# A nanobody against Sarcocystidae deoxyribose-phosphate aldolase

The starting nanobody sits across the N-terminal helix of its target, deoxyribose-phosphate aldolase from Sarcocystidae, and reaches a helical region near the C-terminus. Nothing here has been tested at the bench: all structures and effects on binding are computed predictions.

Target sequence: MDAEQQACRAYVARRVISLIDATDLSEGSTEQSVTKLCEDALKIPRAAAVCVWPSAVKFIKKVLPSRLPEAAELTVATVLNFPSGKGSVEVVTSEALRALSDGADELDLVVDWELLNRDANAGEAALRTLVSAVRKVSGSAVLKVILETGMLSSDVPDLVVRASKAALESGADMLKTSTGKVTVNATLPAVRDMCRAIKEYQEVHKDSRIVGIKIAGGVKSLDVCAQYLNLVSDALGADFVTKRTFRIGASSLLAGAREFVL

Starting nanobody: EVQLVESGGGLVQAGGSLRLSCVASGITLNILGNAWYRQPPGNERDWVATILPDETKYADSVKGRFTVSRDNAKNTLYLQMNSLEPEDTATYYCWDGIKMIWGQGTLVTVSS

In silico complex, binder last:
């Protein structure tokens, strides 16, 4: 392999690594596994963030830096209402406040996607109520809204677009496809619909509010990642693809991508 | 199965233009790591151009004359070659950096 081929592959891998939310949402998560996740995320080039259980946030922000000083620089995402999406507004806003007090930078909120399937009007109203309530208590934290797009019914016209717009209008900074805990997670058609929702939202809201997208669940290879990158770049422009506006949530992609860097 | 197929080569006079195409099948062409190379008769394969998400790069010998682009709807990578010189005579190959595969090549002959 020649020097330009190596440089091309390394550039691609570095770009992808910088967009990864390196994720540990396993039932077997420990301080040791979270420490290793953070060490891996901090290698150069750095991942965009780590995504962990709420119980791990305080450890990463308040304890780990005494042993790993660079951990103070990590962006830490956590999950709310995860994975079911069925918590009450009171319970979920309490989760948000605790995560923020522990130092979370980003909040990945699951909405009631089963209600969206059963009754799109009621599901949208519930989504707006929940997302707005969390937005009101989340301050400057990045709010990502998980729509569970792979589970949304194709029998309801434009349901992904409809839910996406509702989330953005209610204060979401990013639309996120999936929890990773269901049978169908991220898909190209769903991401295409999310991009359409973002584009239509931006046309109506010609302010400087920056909104983005996070692809999660089943993104295990650079090839799969590249398909989503192509789709989003074509729909929203090449300049759209930055760590503020495009993330990949994955538990195994980081290690694989680092092999291309060499 | 997974293939890249180049086309659009041929005989052209110096100063002329050609557009090469590379159609992917069995994979989705991606912008993260696609490139054009060329192999002059009796020589090693030389890098020509690379297309990345936020940048395109060119060999010095082709800057200002060649443009790489893609069309995702057609799953196709392009190389627009203008102001062709006899030194541009070569077999042109497309390359995918994720799968690390080559096309079969398309011959470009530039006569003086």
């Amino acid at each position: 392999m020649d020097a330009e081929q190596q440089a091309c592959r390394a550039y691609v891998a570095r770009r992808v690594i910088s967009l990864i939310d390196a994720t540990d949402l396993s039932e077997g998560s420990t301080e040791q596994s979270v420490t290793k996740l953070c060490e891996d995320a901090l290698k150069i080039p750095r991942a965009a963030a780590v995504c962990v259980w709420p119980s791990a946030v305080k450890f990463i922000k308040k304890v780990l830096p005494s042993r790993l000083p660079e951990a103070a620089e990590l962006t830490v995402a956590t999950v709310l209402n995860f994975p079911s999406g069925k918590g009450s507004v009171e319970v979920v806003t309490s989760e948000a406040l605790r995560a923020l007090s522990d130092g979370a930078d980003e909040l990945d909120l699951v909405v009631d996607w089963e209600l969206l399937n059963r009754d799109a009007n009621a599901g949208e109203a519930a989504l707006r109520t929940l997302v707005s309530a969390v937005r009101k208590v989340s301050g400057s934290a990045v709010l990502k809204v998980i729509l569970e797009t792979g589970m949304l019914s194709s029998d309801v016209p434009d349901l992904v677009v409809r839910a996406s717009k509702a989330a953005l209008e209610s204060g979401a900074d990013m639309l996120k496809t999936s929890t990773g805990k269901v049978t169908v997670n991220a898909t190209l058609p769903a991401v295409r619909d999310m991009c359409r929702a973002i584009k239509e939202y931006q046309e109506v809201h010609k302010d400087s509010r920056i909104v983005g997208i996070k692809i999660a669940g089943g993104v295990k290879s650079l090839d799969v990642c590249a398909q989503y990158l192509n789709l989003v770049s074509d729909a929203l422009g090449a300049d759209f693809v930055t760590k503020r506006t495009f993330r990949i949530g994955a538990s195994s992609l980081l290690a694989g991508a680092r092999e291309f860097v060499l | 199965e997974v293939q890249l197929v180049e086309s659009g080569g041929g005989l052209v006079q110096a100063g002329g233009s050609l557009r090469l195409s590379c159609v992917a099948s069995g994979i989705t062409l991606n912008i993260l790591g696609n490139a054009w190379y060329r192999q002059p008769p009796g020589n090693e394969r030389d890098w020509v151009a690379t297309i990345l998400p936020d940048e395109t790069k060119y060999a010095d010998s082709v800057k200002g004359r060649f443009t790489v682009s893609r069309d995702n709807a057609k799953n196709t990578l392009y190389l627009q070659m203008n102001s062709l010189e006899p030194e541009d005579t070569a077999t042109y190959y497309c390359w995918d950096g994720i799968k690390m595969i080559w096309g079969q090549g398309t011959l470009v002959t530039v006569s003086s």

Numbering is sequential along each chain, not an antibody scheme. Residues numbered below 20 or above 200 here belong to the target, and all others to the nanobody.

Framework residues Tyr37 and Trp47 meet the target's Asp2 and Glu4. In CDR2, Lys57 forms a salt bridge with Glu4, while Leu52, Pro53 and Asp54 gather around Tyr11. Leu32 of CDR1 touches Val12, and Trp95 of CDR3 covers Gln5 and Cys8.

## CDR3 and its neighbours

The first candidate is G97V/I98A. Gly97 hydrogen-bonds through its backbone to the target's Arg9, and Ile98 rests against Asp223 and Ala226. The pair is predicted to be neutral, so the starting design remains the current lead. Val97 keeps the bond and adds contact with Cys8 and Arg9, while Ala98 only grazes its neighbours. Gain and loss may cancel.

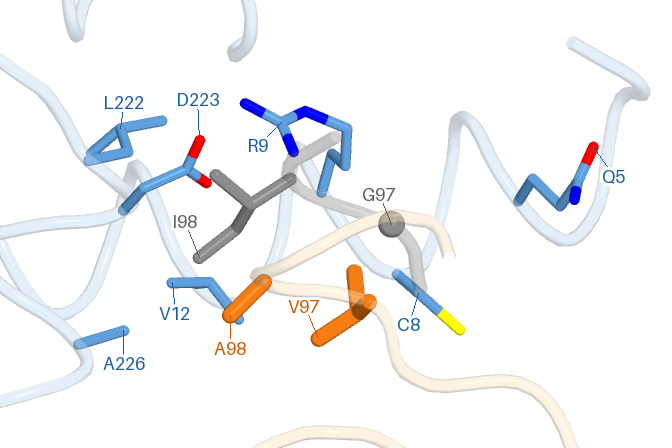
G97V/I98A near target Cys8, Arg9, Asp223 and Ala226, with old side chains gray, new ones orange and target residues blue. These views use one predicted model apiece and draw its polar contacts as dashes; the text goes by what most predictions agree on, which may be fewer bonds.

G33A/K99Y changes two marginal contacts: Gly33 in CDR1 brushes Cys8 and Val12, and Lys99 brushes Asp223. The candidate scores above the start and becomes the current lead. Ala33 now meets Cys8, and Tyr99 lies against Gln227. A methyl group suits a small, nonpolar cysteine and a ring offers broad contact, so either could contribute.

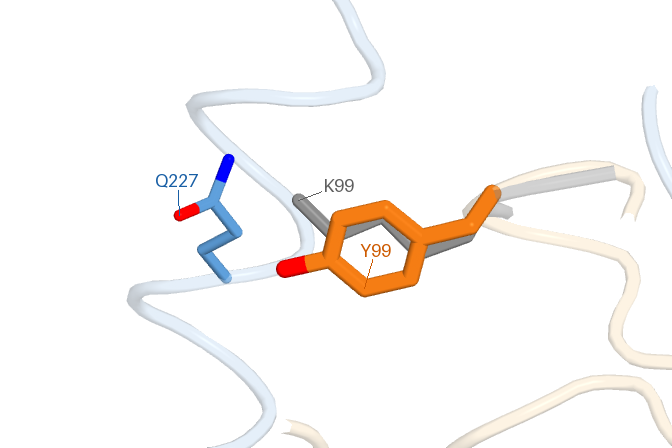
K99Y beside target Gln227, with the old binder overlaid on the new pose.

In T28S/N30S/I98V, Thr28 starts with a backbone hydrogen bond to Asn230, Asn30 has no lasting contact, and Ile98 touches Val12 and Ala226. The combination is predicted to be beneficial and is carried forward. Ser28 loses its bond, but Ser30 hydrogen-bonds to Ser233 and touches Ala238. Val98 stays against Ala226 and gains a backbone bond to Arg9. The new bonds plausibly outweigh the lost one.

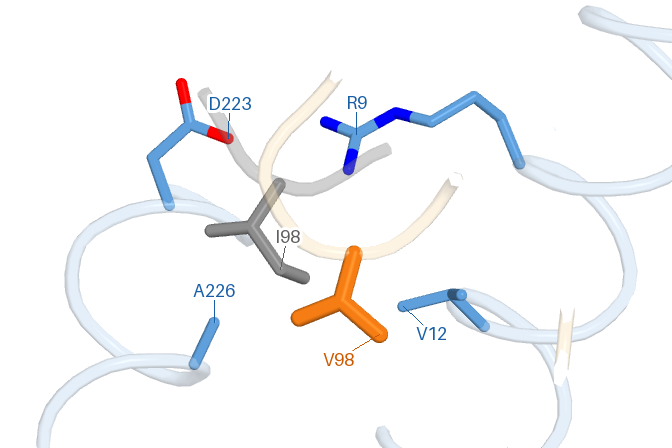
I98V among target Arg9, Val12, Asp223 and Ala226.

## The face of the N-terminal helix

A33R/L52N/M100L replaces the contacts of Ala33 with Cys8, Leu52 with Tyr11, and Met100 with Met1 and Arg9. It scores far below the current lead. The complex cannot be placed reliably, so its contacts are unknown. A long, charged arginine may crowd Cys8, and polar asparagine may cover the tyrosine ring poorly.

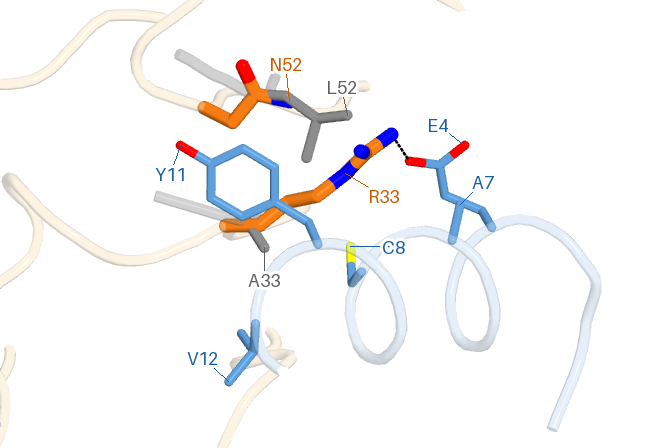
A33R/L52N near target Glu4, Cys8, Tyr11 and Val12.

S28T/L52G/G97A alters Ser28, which skims Asn230 and Ser233, together with Leu52 beside Tyr11 and Gly97 beside Arg9. The prediction is deleterious. Thr28 gains hydrogen bonds to Asn230 and the Asp234 backbone, and Ala97 reaches Cys8, but Gly52 loses hold of Tyr11. Uncovering that ring may cost more than the additions return.

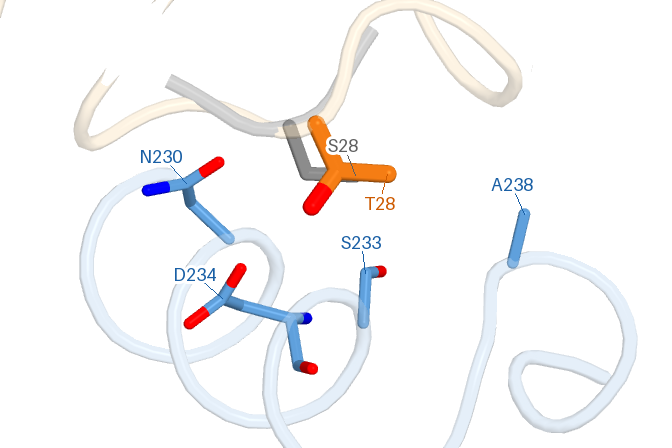
S28T beside target Asn230, Ser233, Asp234 and Ala238.

I31W/T50D acts on Ile31, which bridges Val12 and Leu229, and Thr50, which hydrogen-bonds to Glu4. This candidate is predicted to be strongly deleterious. Trp31 makes no stable contact, perhaps because the indole cannot fit where isoleucine does. Asp50 puts a negative charge beside Glu4, probably turning attraction into repulsion.

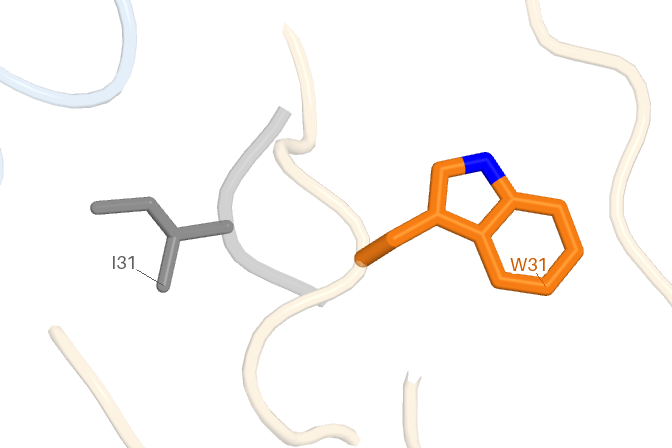
I31W, with the old binder overlaid on the new pose and no target residue near enough to draw.

Next comes S28T/W95I/G97L, at the lightly engaged Ser28, at Trp95 over Gln5 and Cys8, and at Gly97 with its bond to Arg9. It scores below the current lead. Thr28 bonds to Asn230, but Ile95 scarcely reaches Gln5. Leu97 takes over the Gln5 and Cys8 surface without retaining the Arg9 bond, and Ala33 loses Cys8. Two aliphatic side chains seem a poor substitute for the broad indole and that bond.

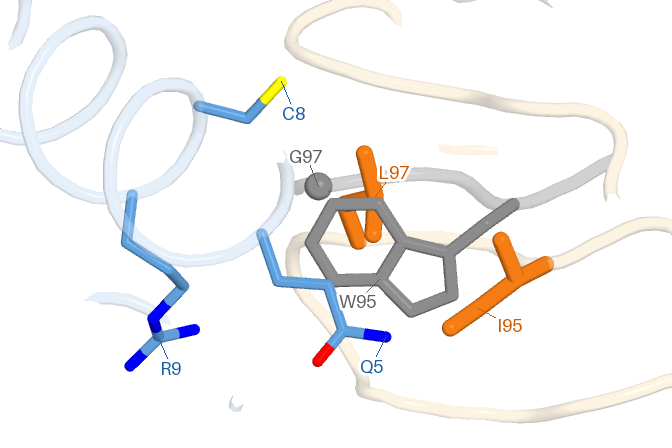
W95I/G97L against target Gln5, Cys8 and Arg9.

## CDR1 between the two helical regions

L32I/A33L changes Leu32, now only glancing off Tyr11, and Ala33, which touches Cys8. The pair is predicted to be deleterious. Ile32 reaches Leu229 and Asn230, and Leu33 keeps Cys8. However, Ile31 trades Leu229 for a backbone bond to Asn230, Tyr37 loses packing with Asp2, and Val98 loses its Arg9 bond. Extra bulk at 33 may disturb the surrounding fit.

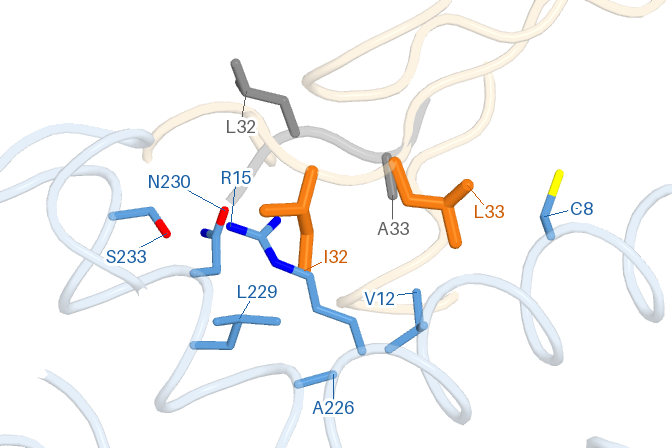
L32I/A33L near target Cys8, Val12, Leu229 and Asn230, with the old binder overlaid on the new pose.

I31Y/A33L/T50I replaces Ile31 at Val12 and Leu229, Ala33 at Cys8, and Thr50 at Glu4. The result scores below the current lead. In a shifted pose, Tyr31 hydrogen-bonds to Arg15 and Asn230, Leu33 touches Cys8 and Arg9, and Ile50 meets Glu4 and Cys8 but has no hydroxyl to offer the carboxylate. Trp95 loses Cys8 and Pro53 loses Tyr11, suggesting that the larger residues make contacts at the expense of established ones.

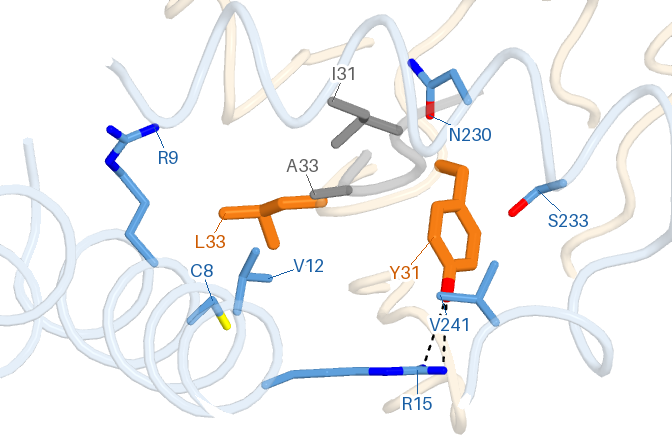
I31Y/A33L near target Cys8, Arg9, Arg15 and Asn230, with the old binder overlaid on the new pose.

## Around Tyr11 and Arg9

L52G/G97A revisits Leu52 against Tyr11 and Gly97 bonded to Arg9, this time leaving Ser28 alone. It is predicted to be deleterious. Ala97 preserves the bond and adds Cys8, whereas Gly52 again makes no lasting contact. The missing leucine is the likelier cause, although it is not tested alone.

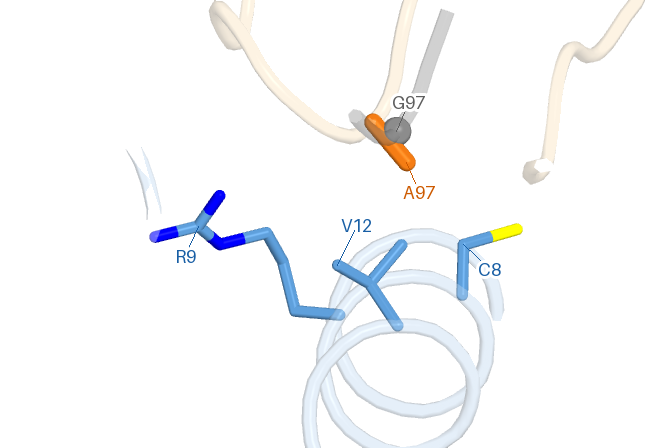
G97A beside target Cys8, Arg9 and Val12.

S28T/P53L/M100N involves Ser28 near Asn230 and Ser233, Pro53 against Tyr11, and Met100 against Met1 and Arg9. It scores above the current lead and replaces it. The pose shifts, and Leu53 touches Tyr11, Ala238 and Val241 while making a backbone hydrogen bond to Tyr11. Thr28 rests against Asn230, which also bonds to the backbones of Leu29 and Ile31. Asn100 makes only faint contact, and Val98 loses its Arg9 bond. Leucine's longer nonpolar reach and the anchoring of CDR1 are both plausible contributors.

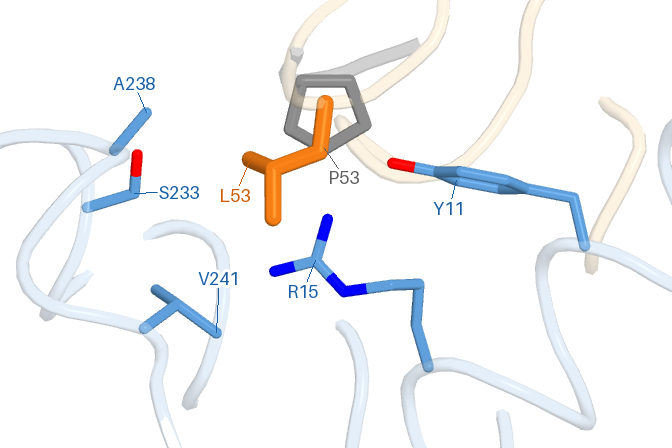
P53L among target Tyr11, Arg15, Ala238 and Val241, with the old binder overlaid on the new pose.

N34L/G97A pairs Asn34, which has no lasting target contact, with Gly97 and its Arg9 bond. The mutations are together predicted to be beneficial, giving a new current lead. Leu34 also stays clear of the target, and Ala97 keeps the same bond, so the contacts do not explain the gain.

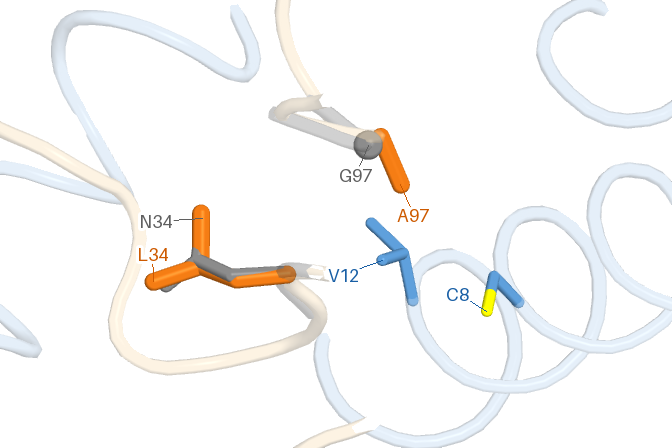
N34L/G97A near target Cys8 and Val12.

## The rim and the CDR2 contacts

In S30D/Y99L, Ser30 by now only grazes Asn230, and Tyr99 lies against Asp223. The candidate scores level with the current lead, which is retained. Asp30 remains peripheral and Leu99 keeps the Asp223 contact, suggesting some tolerance at both positions.

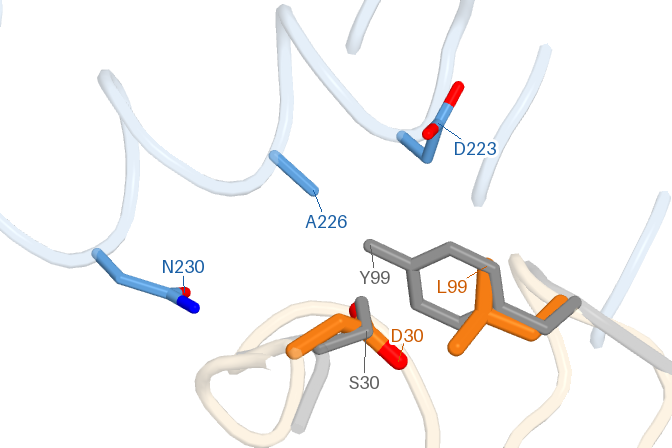
S30D/Y99L near target Asp223, Ala226 and Asn230.

L34N/L53P/K57L changes the noncontacting Leu34, Leu53 at Tyr11, Ala238 and Val241, and Lys57 with its salt bridge to Glu4. It scores far below the current lead. Asn34 and Leu57 make no stable contact, Pro53 retains only packing with Tyr11, and Leu29 and Ile31 lose their Asn230 bonds. The lost charge pair and the two reversions could all contribute.

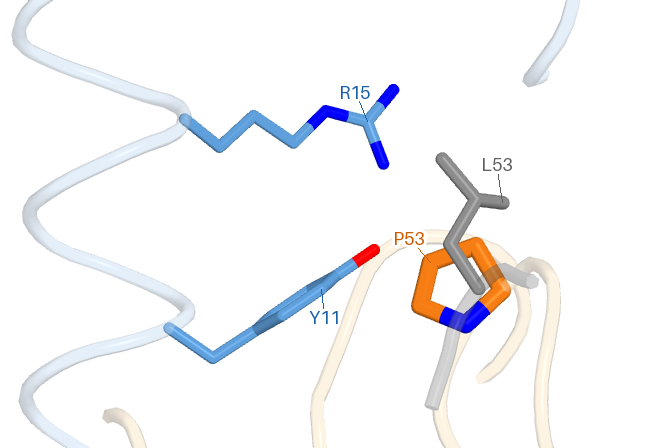
L53P beside target Tyr11 and Arg15, with the old binder overlaid on the new pose.

## The whole interface

The best design is the lead reached with N34L/G97A. It differs from the start by N30S/G33A/N34L/P53L/G97A/I98V/K99Y/M100N and scores far above it, with a confidently predicted interface.

Final nanobody: EVQLVESGGGLVQAGGSLRLSCVASGITLSILALAWYRQPPGNERDWVATILLDETKYADSVKGRFTVSRDNAKNTLYLQMNSLEPEDTATYYCWDAVYNIWGQGTLVTVSS

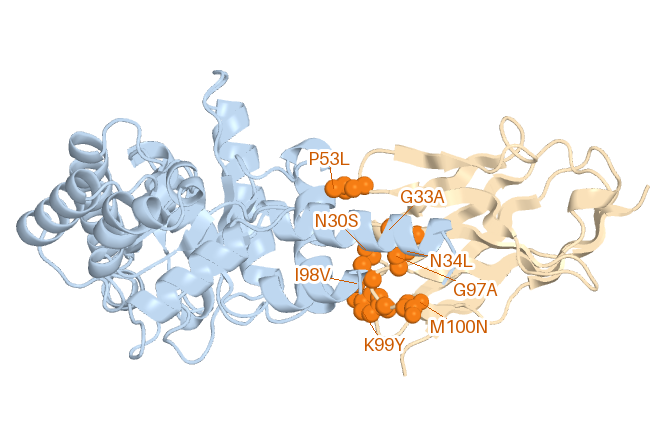
The final complex, with the target pale blue, the nanobody pale orange and side chains that differ from the start shown as orange spheres.

Because the mutations come in groups, preferences at single positions are inferences. Along the target's N-terminal helix, the predictions favor a hydrogen-bond donor at nanobody position 50 and a positive charge at 57 for Glu4. They favor broad Trp95 and small Ala33 over Cys8, and a small residue at 97 whose backbone bonds to Arg9. Tyr11 is best served by leucines at 52 and 53, the latter extending to Ala238 and Val241. Asp54 bonds to Tyr11 and pairs with Arg15, while Tyr37 holds Asp2.

Across Val12, Leu222 and Leu229, the favored side chains are medium-sized and aliphatic, namely Ile31, Leu32 and Val98, with the CDR1 backbone bonded to Asn230. Positions 30 and 99 appear more forgiving. The predictions argue against an acid facing Glu4, large aromatics at 31, bulk at 33, and giving up Leu52, Lys57 or Trp95.